The site on this IDEAL domain-containing protein from Thermoactinomycetaceae posed a mixed chemical problem. A binder had to cover aromatic side chains on the strands and leucines on the neighboring helical surface, while accommodating the amides and acidic groups among them.

Target sequence: MEALITQFNDGDWVTGKTFNDELFQGYIEAIDHERETAKIRVIQSDNPHIIGKLSLSLLENLRPYETTSLKEEGHLLNLIDLALTTKDKKWFMELTSSLKERKSQVDSDK

Starting 84-residue minibinder: SSMLEKILIFLKNHPKIFEKALEETPKKDRKMFREVYERVKDKSDEEIVEAVKNGEFDYLSDEAEFKLQMLALIMARRLAAENN

Backbone model:
């Protein structure tokens, strides 16, 4: 039996979900080892109302933010958001093309 | 590459937003963010593009580039909020 326990620390970038099943990307501000929970500063979420706020998550629902997934859909969506915010239409079109290509590649791997 | 160039130019052009956004990042990452900012603050947009093409930022790991992307997102949201 593999007991792979990811040790999390304050400041670690993570993905996960809140108690309300809200998906997020953010970093750990504090860990409650007794309750095995973490307070997460939410940077991105499918619930816009929690963006920028502290949210509670079980440690078991956290995953390290894997850098090998820089080209994953979540990363591309973040960059698209940046291009929209900075009004960079050319970059936005490049990123949306990359997202389309990414989705095509994932589908063909199956 | 194109993403890193965009992020570095964004950092250089928004020093006040950069300083505010740092307060919304993990303390352990802030030294690296400031070191990157120092490398671009006195460059023009064109000089940053050339610096990236010449490999001056190739020392940045994939993890560092991810963190810079997150910083840029925080900055962009503060910029949008302050302009609205």
């Amino acid at each position: 039996m593999e007991a792979l326990i990811t040790q999390f620390n304050d400041g670690d970038w993570v993905t996960g979900k809140t108690f309300n099943d809200e998906l997020f990307q953010g970093y750990i501000e504090a860990i409650d080892h007794e309750r095995e929970t973490a307070k997460i500063r939410v940077i991105q979420s499918d619930n816009p109302h929690i963006i920028g706020k502290l949210s509670l998550s079980l440690l078991e629902n956290l995953r390290p933010y894997e850098t090998t997934s820089l080209k994953e859909e979540g990363h591309l969506l973040n960059l698209i958001d940046l291009a929209l915010t900075t009004k960079d239409k050319k970059w936005f079109m490049e990123l949306t093309s990359s997202l389309k290509e990414r989705k095509s590649q994932v589908d063909s791997d199956k | 590459s194109s993403m890193l160039e965009k992020i570095l130019i964004f950092l250089k052009n928004h020093p006040k937003i950069f300083e505010k956004a740092l307060e919304e990042t993990p303390k352990k990452d802030r030294k690296m963010f400031r070191e990157v900012y120092e490398r671009v603050k006195d460059k023009s947009d064109e000089e940053i593009v050339e610096a990236v093409k010449n490999g001056e930022f190739d020392y940045l790991s994939d993890e560092a580039e991810f963190k810079l992307q997150m910083l840029a997102l925080i900055m962009a949201r503060r910029l949008a909020a302050e302009n609205n």

Nothing was measured in a lab: the structures were predicted, and each effect was judged by computation. In the starting model, binder helix 5 spanned the site from target W13 to L82. Helix 1 met target L79, D88 and W91, while the loop after helix 2 lay against the strands. Each variant was built on the best design so far, called the parent sequence.

The variant with E24->F and M70->L was predicted to bind less favorably than the parent sequence. In helix 2, E24's backbone hydrogen bond to target Y27 gave way to a glancing phenylalanine contact. In helix 5, leucine still rested on target W13, but binder F66 lost that ring and Q69 lost its hydrogen bond to target H75. Either edit could have been responsible.

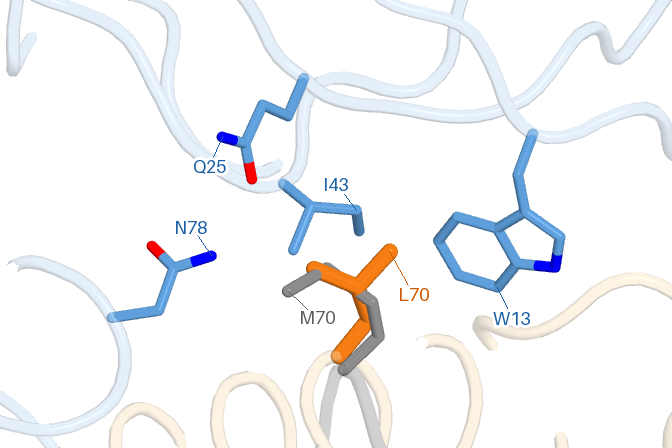
M70->L near target W13, Q25, I43 and N78, with the old side chain gray, the new orange and target residues blue. Dashes in these pictures mark polar contacts in a single prediction; a bond that most other predictions lack is treated as absent in the text.

With K6->Q, D29->E, K67->R and I74->V, predicted binding came out far weaker. The model could not place this binder reliably. Glutamine lacked the charge for K6's salt bridge to target D88, and the other edits altered side chains touching target W13 and I43, so the cause remained unresolved.

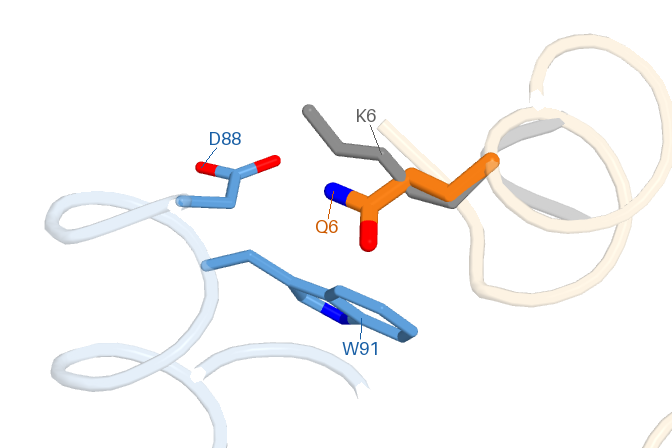
K6->Q laid onto the parent pose, with target D88 and W91.

The variant with P26->L, K28->M, Q69->Y and L73->Q was predicted to bind far more weakly than the parent sequence, with no dependable pose. It replaced a loop proline nestled against target G11, W13 and Y27, removed the charge paired with target D12, and changed size and polarity midway along helix 5. Any of these could have mattered.

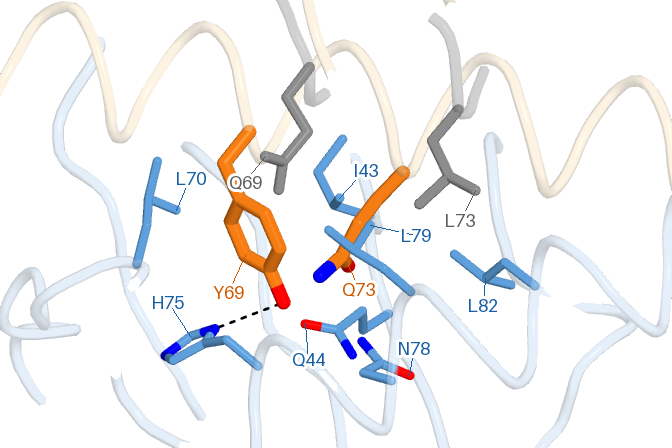
Q69->Y and L73->Q with target Q44, H75, N78 and L79.

F66->Y improved predicted binding and was carried forward. This helix 5 ring still lay against target W13 and Y65, and it gained a hydrogen bond to target Q25. Tyrosine probably suited the spot by offering a hydroxyl to an amide beside aromatic neighbors. Binder Q69 also gained a hydrogen bond to target N78, and M70 reached target I43.

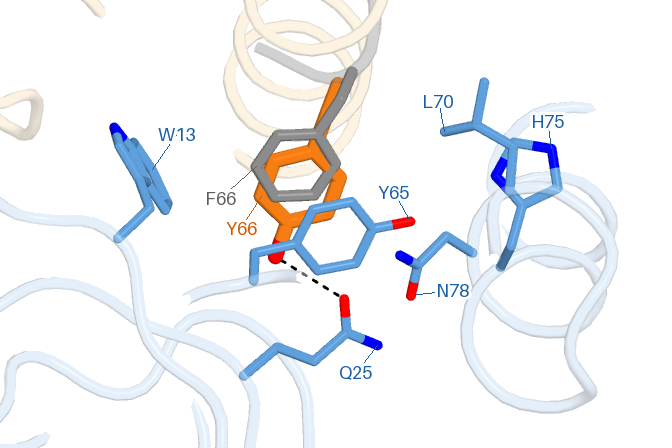
F66->Y with target W13, Q25, Y65 and H75.

The variant with T25->V and E63->L was computed to bind more favorably and became the parent sequence. Loop position 25 only grazed target Y27 before and after. In helix 5, a glutamate that skimmed target T67 became a leucine resting on target Y65, and binder L73 gained contact with target D81. Covering the tyrosine with a nonpolar side chain plausibly helped, though neither edit was isolated.

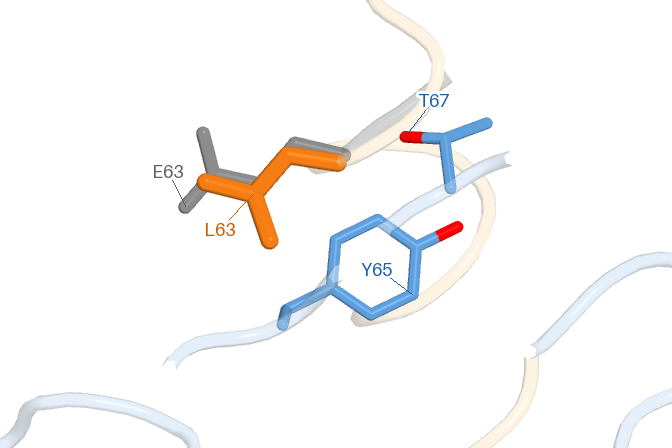
E63->L with target Y65 and T67.

With K20->E, computed binding came out about equal, and the parent sequence stood. Neither residue at this helix 2 position held a steady target contact, which probably explained why reversing the charge mattered so little.

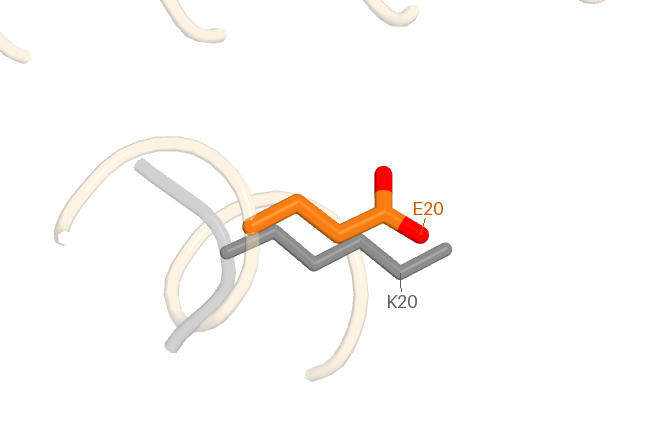
K20->E, with no target residue near enough to draw.

Against the parent sequence, the variant with H14->N, K67->I, A72->Y and E82->K was expected to bind far more weakly, and its placement was uncertain. Binder H14 and E82 had made no lasting contact, whereas K67 had lain on target W13 and A72 on target L82. Crowding by the bulky tyrosine was one possible cause.

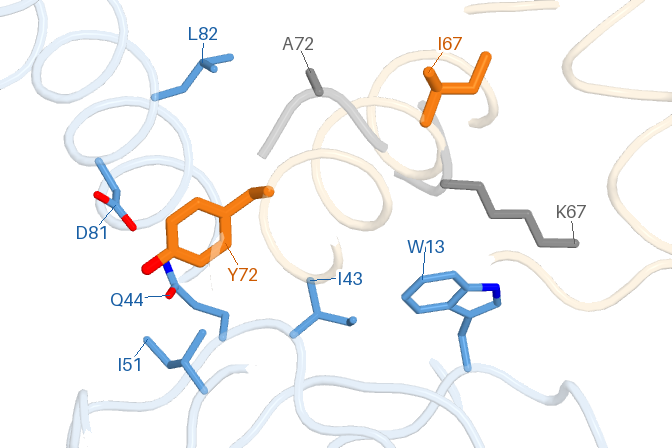
A72->Y and K67->I laid onto the parent pose, with target W13, I43, D81 and L82.

K28->N had little effect on predicted binding and was not kept. The helix 3 lysine had touched target G11 and formed a salt bridge with D12, while asparagine only brushed target D10. That charge pair appeared dispensable, as salt bridges competing with water often are.

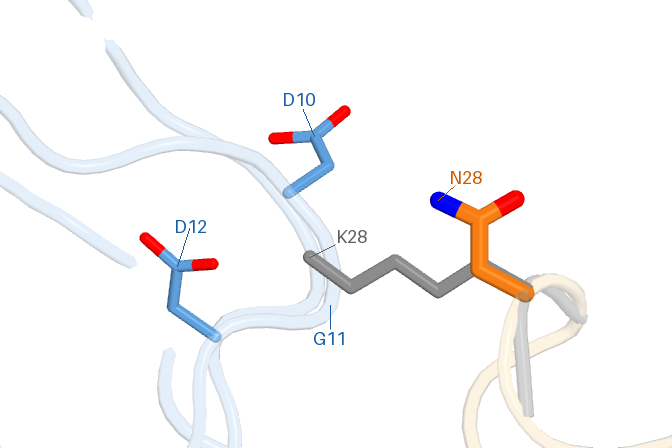
K28->N with target D10, G11 and D12.

The variant with M3->A, F10->L, K16->E and K20->E was predicted to bind more favorably, and all four edits were kept. In helix 1, alanine retained methionine's contact with target L79, while position 10 left target T86 and just grazed L82. Neither helix 2 glutamate engaged the target. Binder D62 lost a salt bridge to target K71, and L73 lost contact with target N78, so the contacts did not explain the gain.

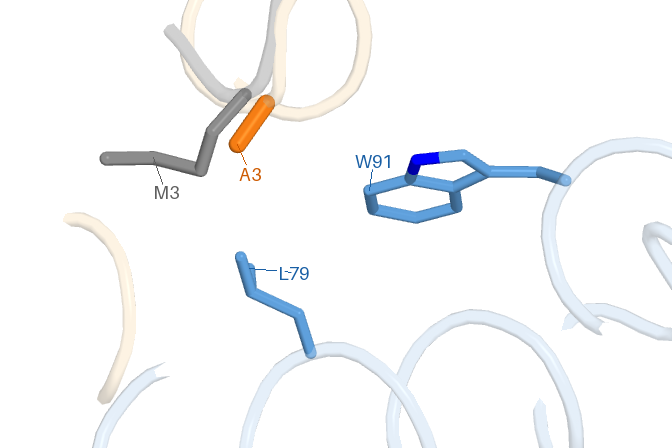
M3->A with target L79 and W91.

With A3->L and I7->L, predicted binding came out weaker than for the parent sequence. Binder L3 reached target W91 as well as L79, and position 7 still only skimmed target L82, but binder Y66 lost contact with target L70. Extra bulk on helix 1 may have disturbed the seating of helix 5.

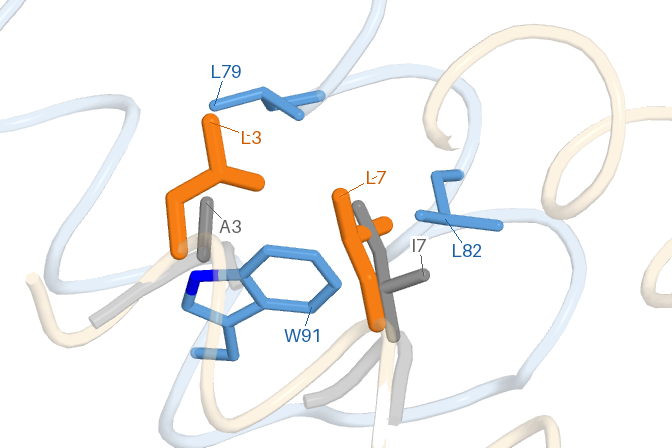
A3->L and I7->L with target L79, L82 and W91.

The variant with L10->K, Q69->N, M70->D and R77->Q was computed to bind far more weakly and yielded no trustworthy pose. Binder R77 had paired with target D81 and hydrogen-bonded to target Q44 and the I43 backbone, a network glutamine was unlikely to reproduce. Aspartate also put a charge where methionine had covered target W13 and I43. Both were plausible costs, inseparable from the other edits.

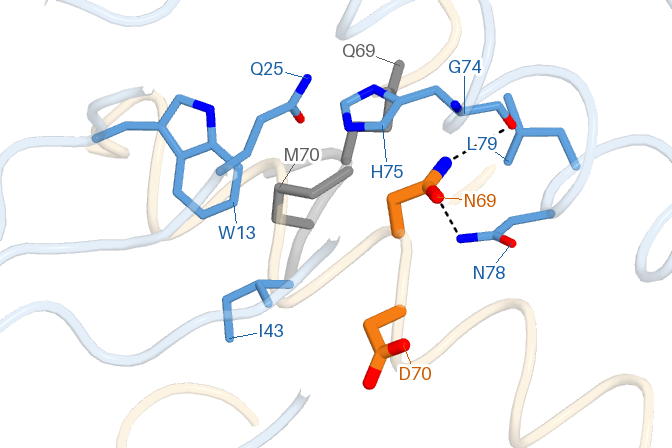
Q69->N and M70->D with target W13, I43, N78 and L79.

A72->L weakened predicted binding. Leucine still met target L82, and binder L10 gained contact with target T86, but binder Q69 lost both its hydrogen bond and its packing with target N78. The larger side chain probably kept this part of helix 5 from sitting as closely.

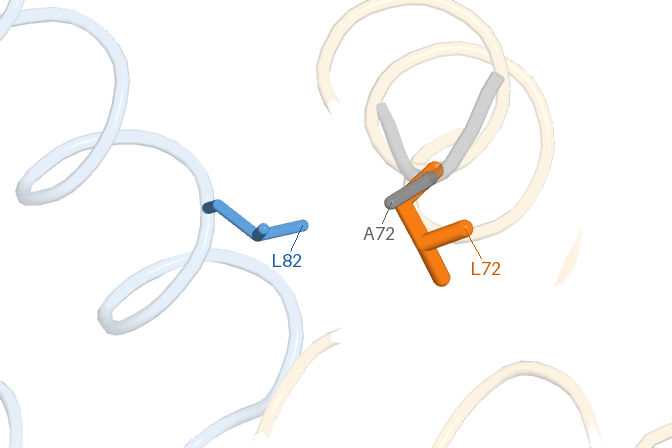
A72->L with target L82.

The D62->N variant was expected to bind about as favorably as the parent sequence, which was retained. Both side chains, early in helix 5, made only marginal contact with target Y65, suggesting that the charge contributed little here.

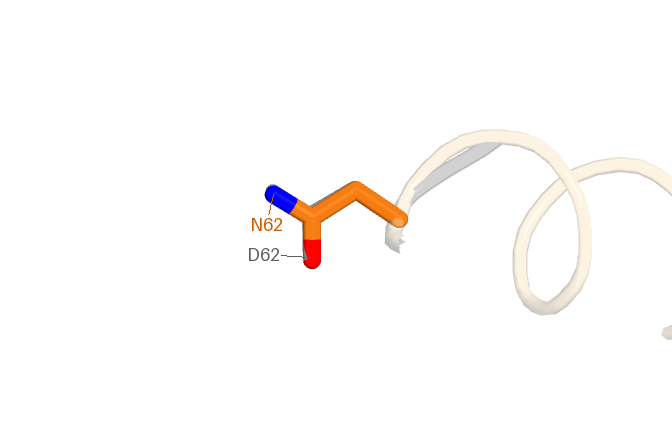
D62->N, with no target residue near enough to draw.

With L63->F and I74->V, modelled binding came out about equal, and neither edit was kept. Phenylalanine extended beyond target Y65 to W13 and E66, while valine preserved the contact with target I43. Either the broader coverage added little or the two edits offset each other.

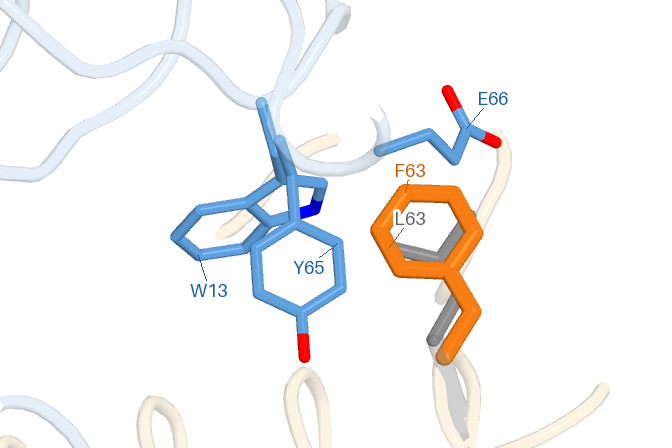
L63->F with target W13, Y65 and E66.

Compared with the parent sequence, the variant with A3->V, K6->Q, K28->N and L63->P was predicted to bind far more weakly. The binder shifted, with position 6 exchanging its salt bridge to target D88 for hydrogen bonds to target W91 and E94. Despite other new contacts, N28 disengaged, Y66 left target L70, and Q69 lost its hydrogen bond to target N78 and its contact with L79. Proline still touched target Y65 but may have strained helix 5, and the lost charge at position 6 was another suspect.

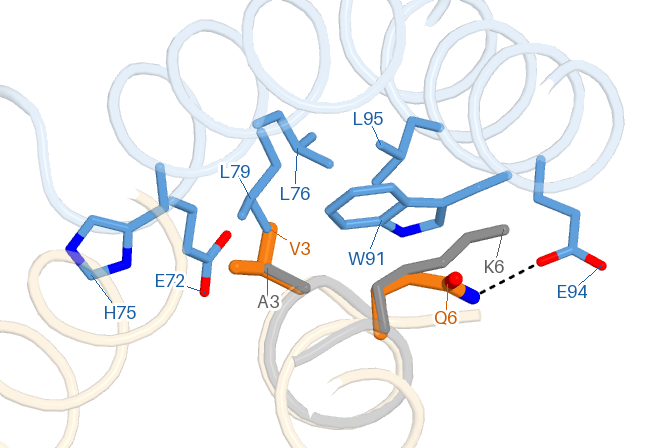
K6->Q and A3->V, with the old binder laid onto the new pose, near target L76, L79, W91, E94 and L95.

D62->S with L63->F left predicted binding essentially unchanged, and the parent sequence stood. Serine made no steady contact. Phenylalanine again spread over target W13, Y65 and E66, while binder Y66 lost its contact with W13, so one ring may simply have replaced another there.

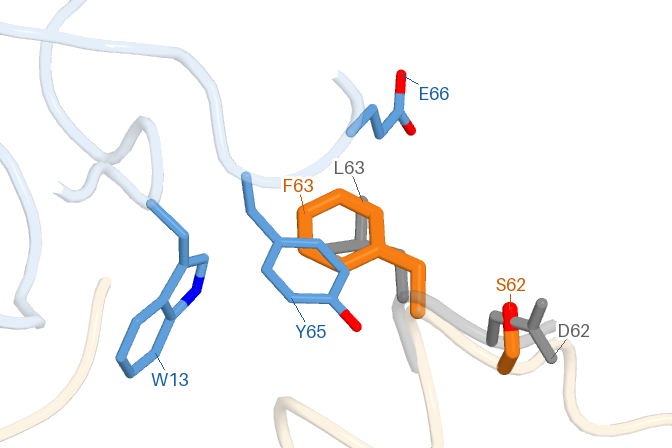
L63->F and D62->S with target W13, Y65 and E66.

The variant with K67->R and M70->Q was computed to bind far less favorably than the parent sequence. Both residues still touched target W13, and position 70 kept target I43 but lost N78, a small change for so large a drop. A polar amide on that nonpolar patch may have been costly, although arginine could not be ruled out.

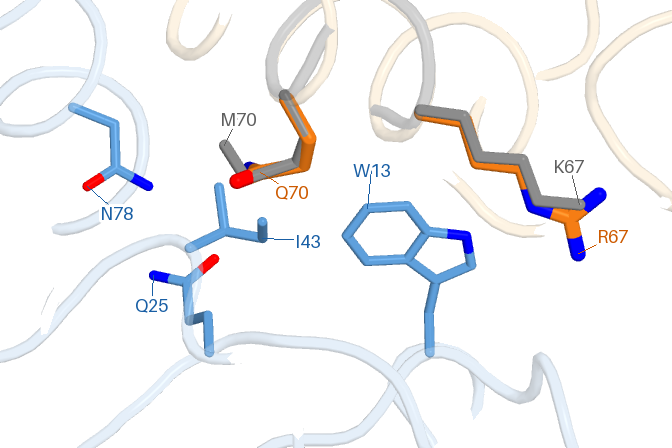
M70->Q and K67->R with target W13, Q25, I43 and N78.

The best design carried M3->A, F10->L, K16->E, K20->E, T25->V, E63->L and F66->Y. It was predicted to bind far better than the start, with a confidently modelled interface.

Final sequence: SSALEKILILLKNHPEIFEEALEEVPKKDRKMFREVYERVKDKSDEEIVEAVKNGEFDYLSDLAEYKLQMLALIMARRLAAENN

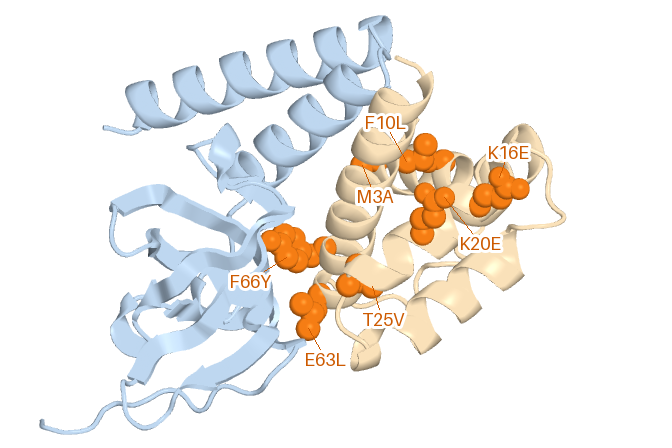
The final complex, with the target pale blue, the binder pale orange and side chains that differ from the start as orange spheres.

The predictions favored an interface carried by binder helix 5. The clearest preferences, each from a single edit, were tyrosine at 66, bonding to target Q25 amid aromatic packing, and a small alanine at 72 against target L82. Leucine or phenylalanine suited position 63 over target Y65. The best model also kept Q69 bonded to target N78, K67 and M70 over target W13, nonpolar residues at 73 and 74, and R77 paired with target D81. Outside that helix, it held a small residue at 3, P26 against the strands and K6 paired with target D88. These positions were edited only in combination, so their individual importance remained an inference.

Charges at binder positions 20, 28 and 62 mattered little when edited singly. The predictions disfavored bulk at 72 and, less certainly, bulk at 3, polar residues at 70, proline at 63 and loss of the positive charge at 6 or 77. They did not reward added contacts that came at the expense of those made by binder Y66 and Q69.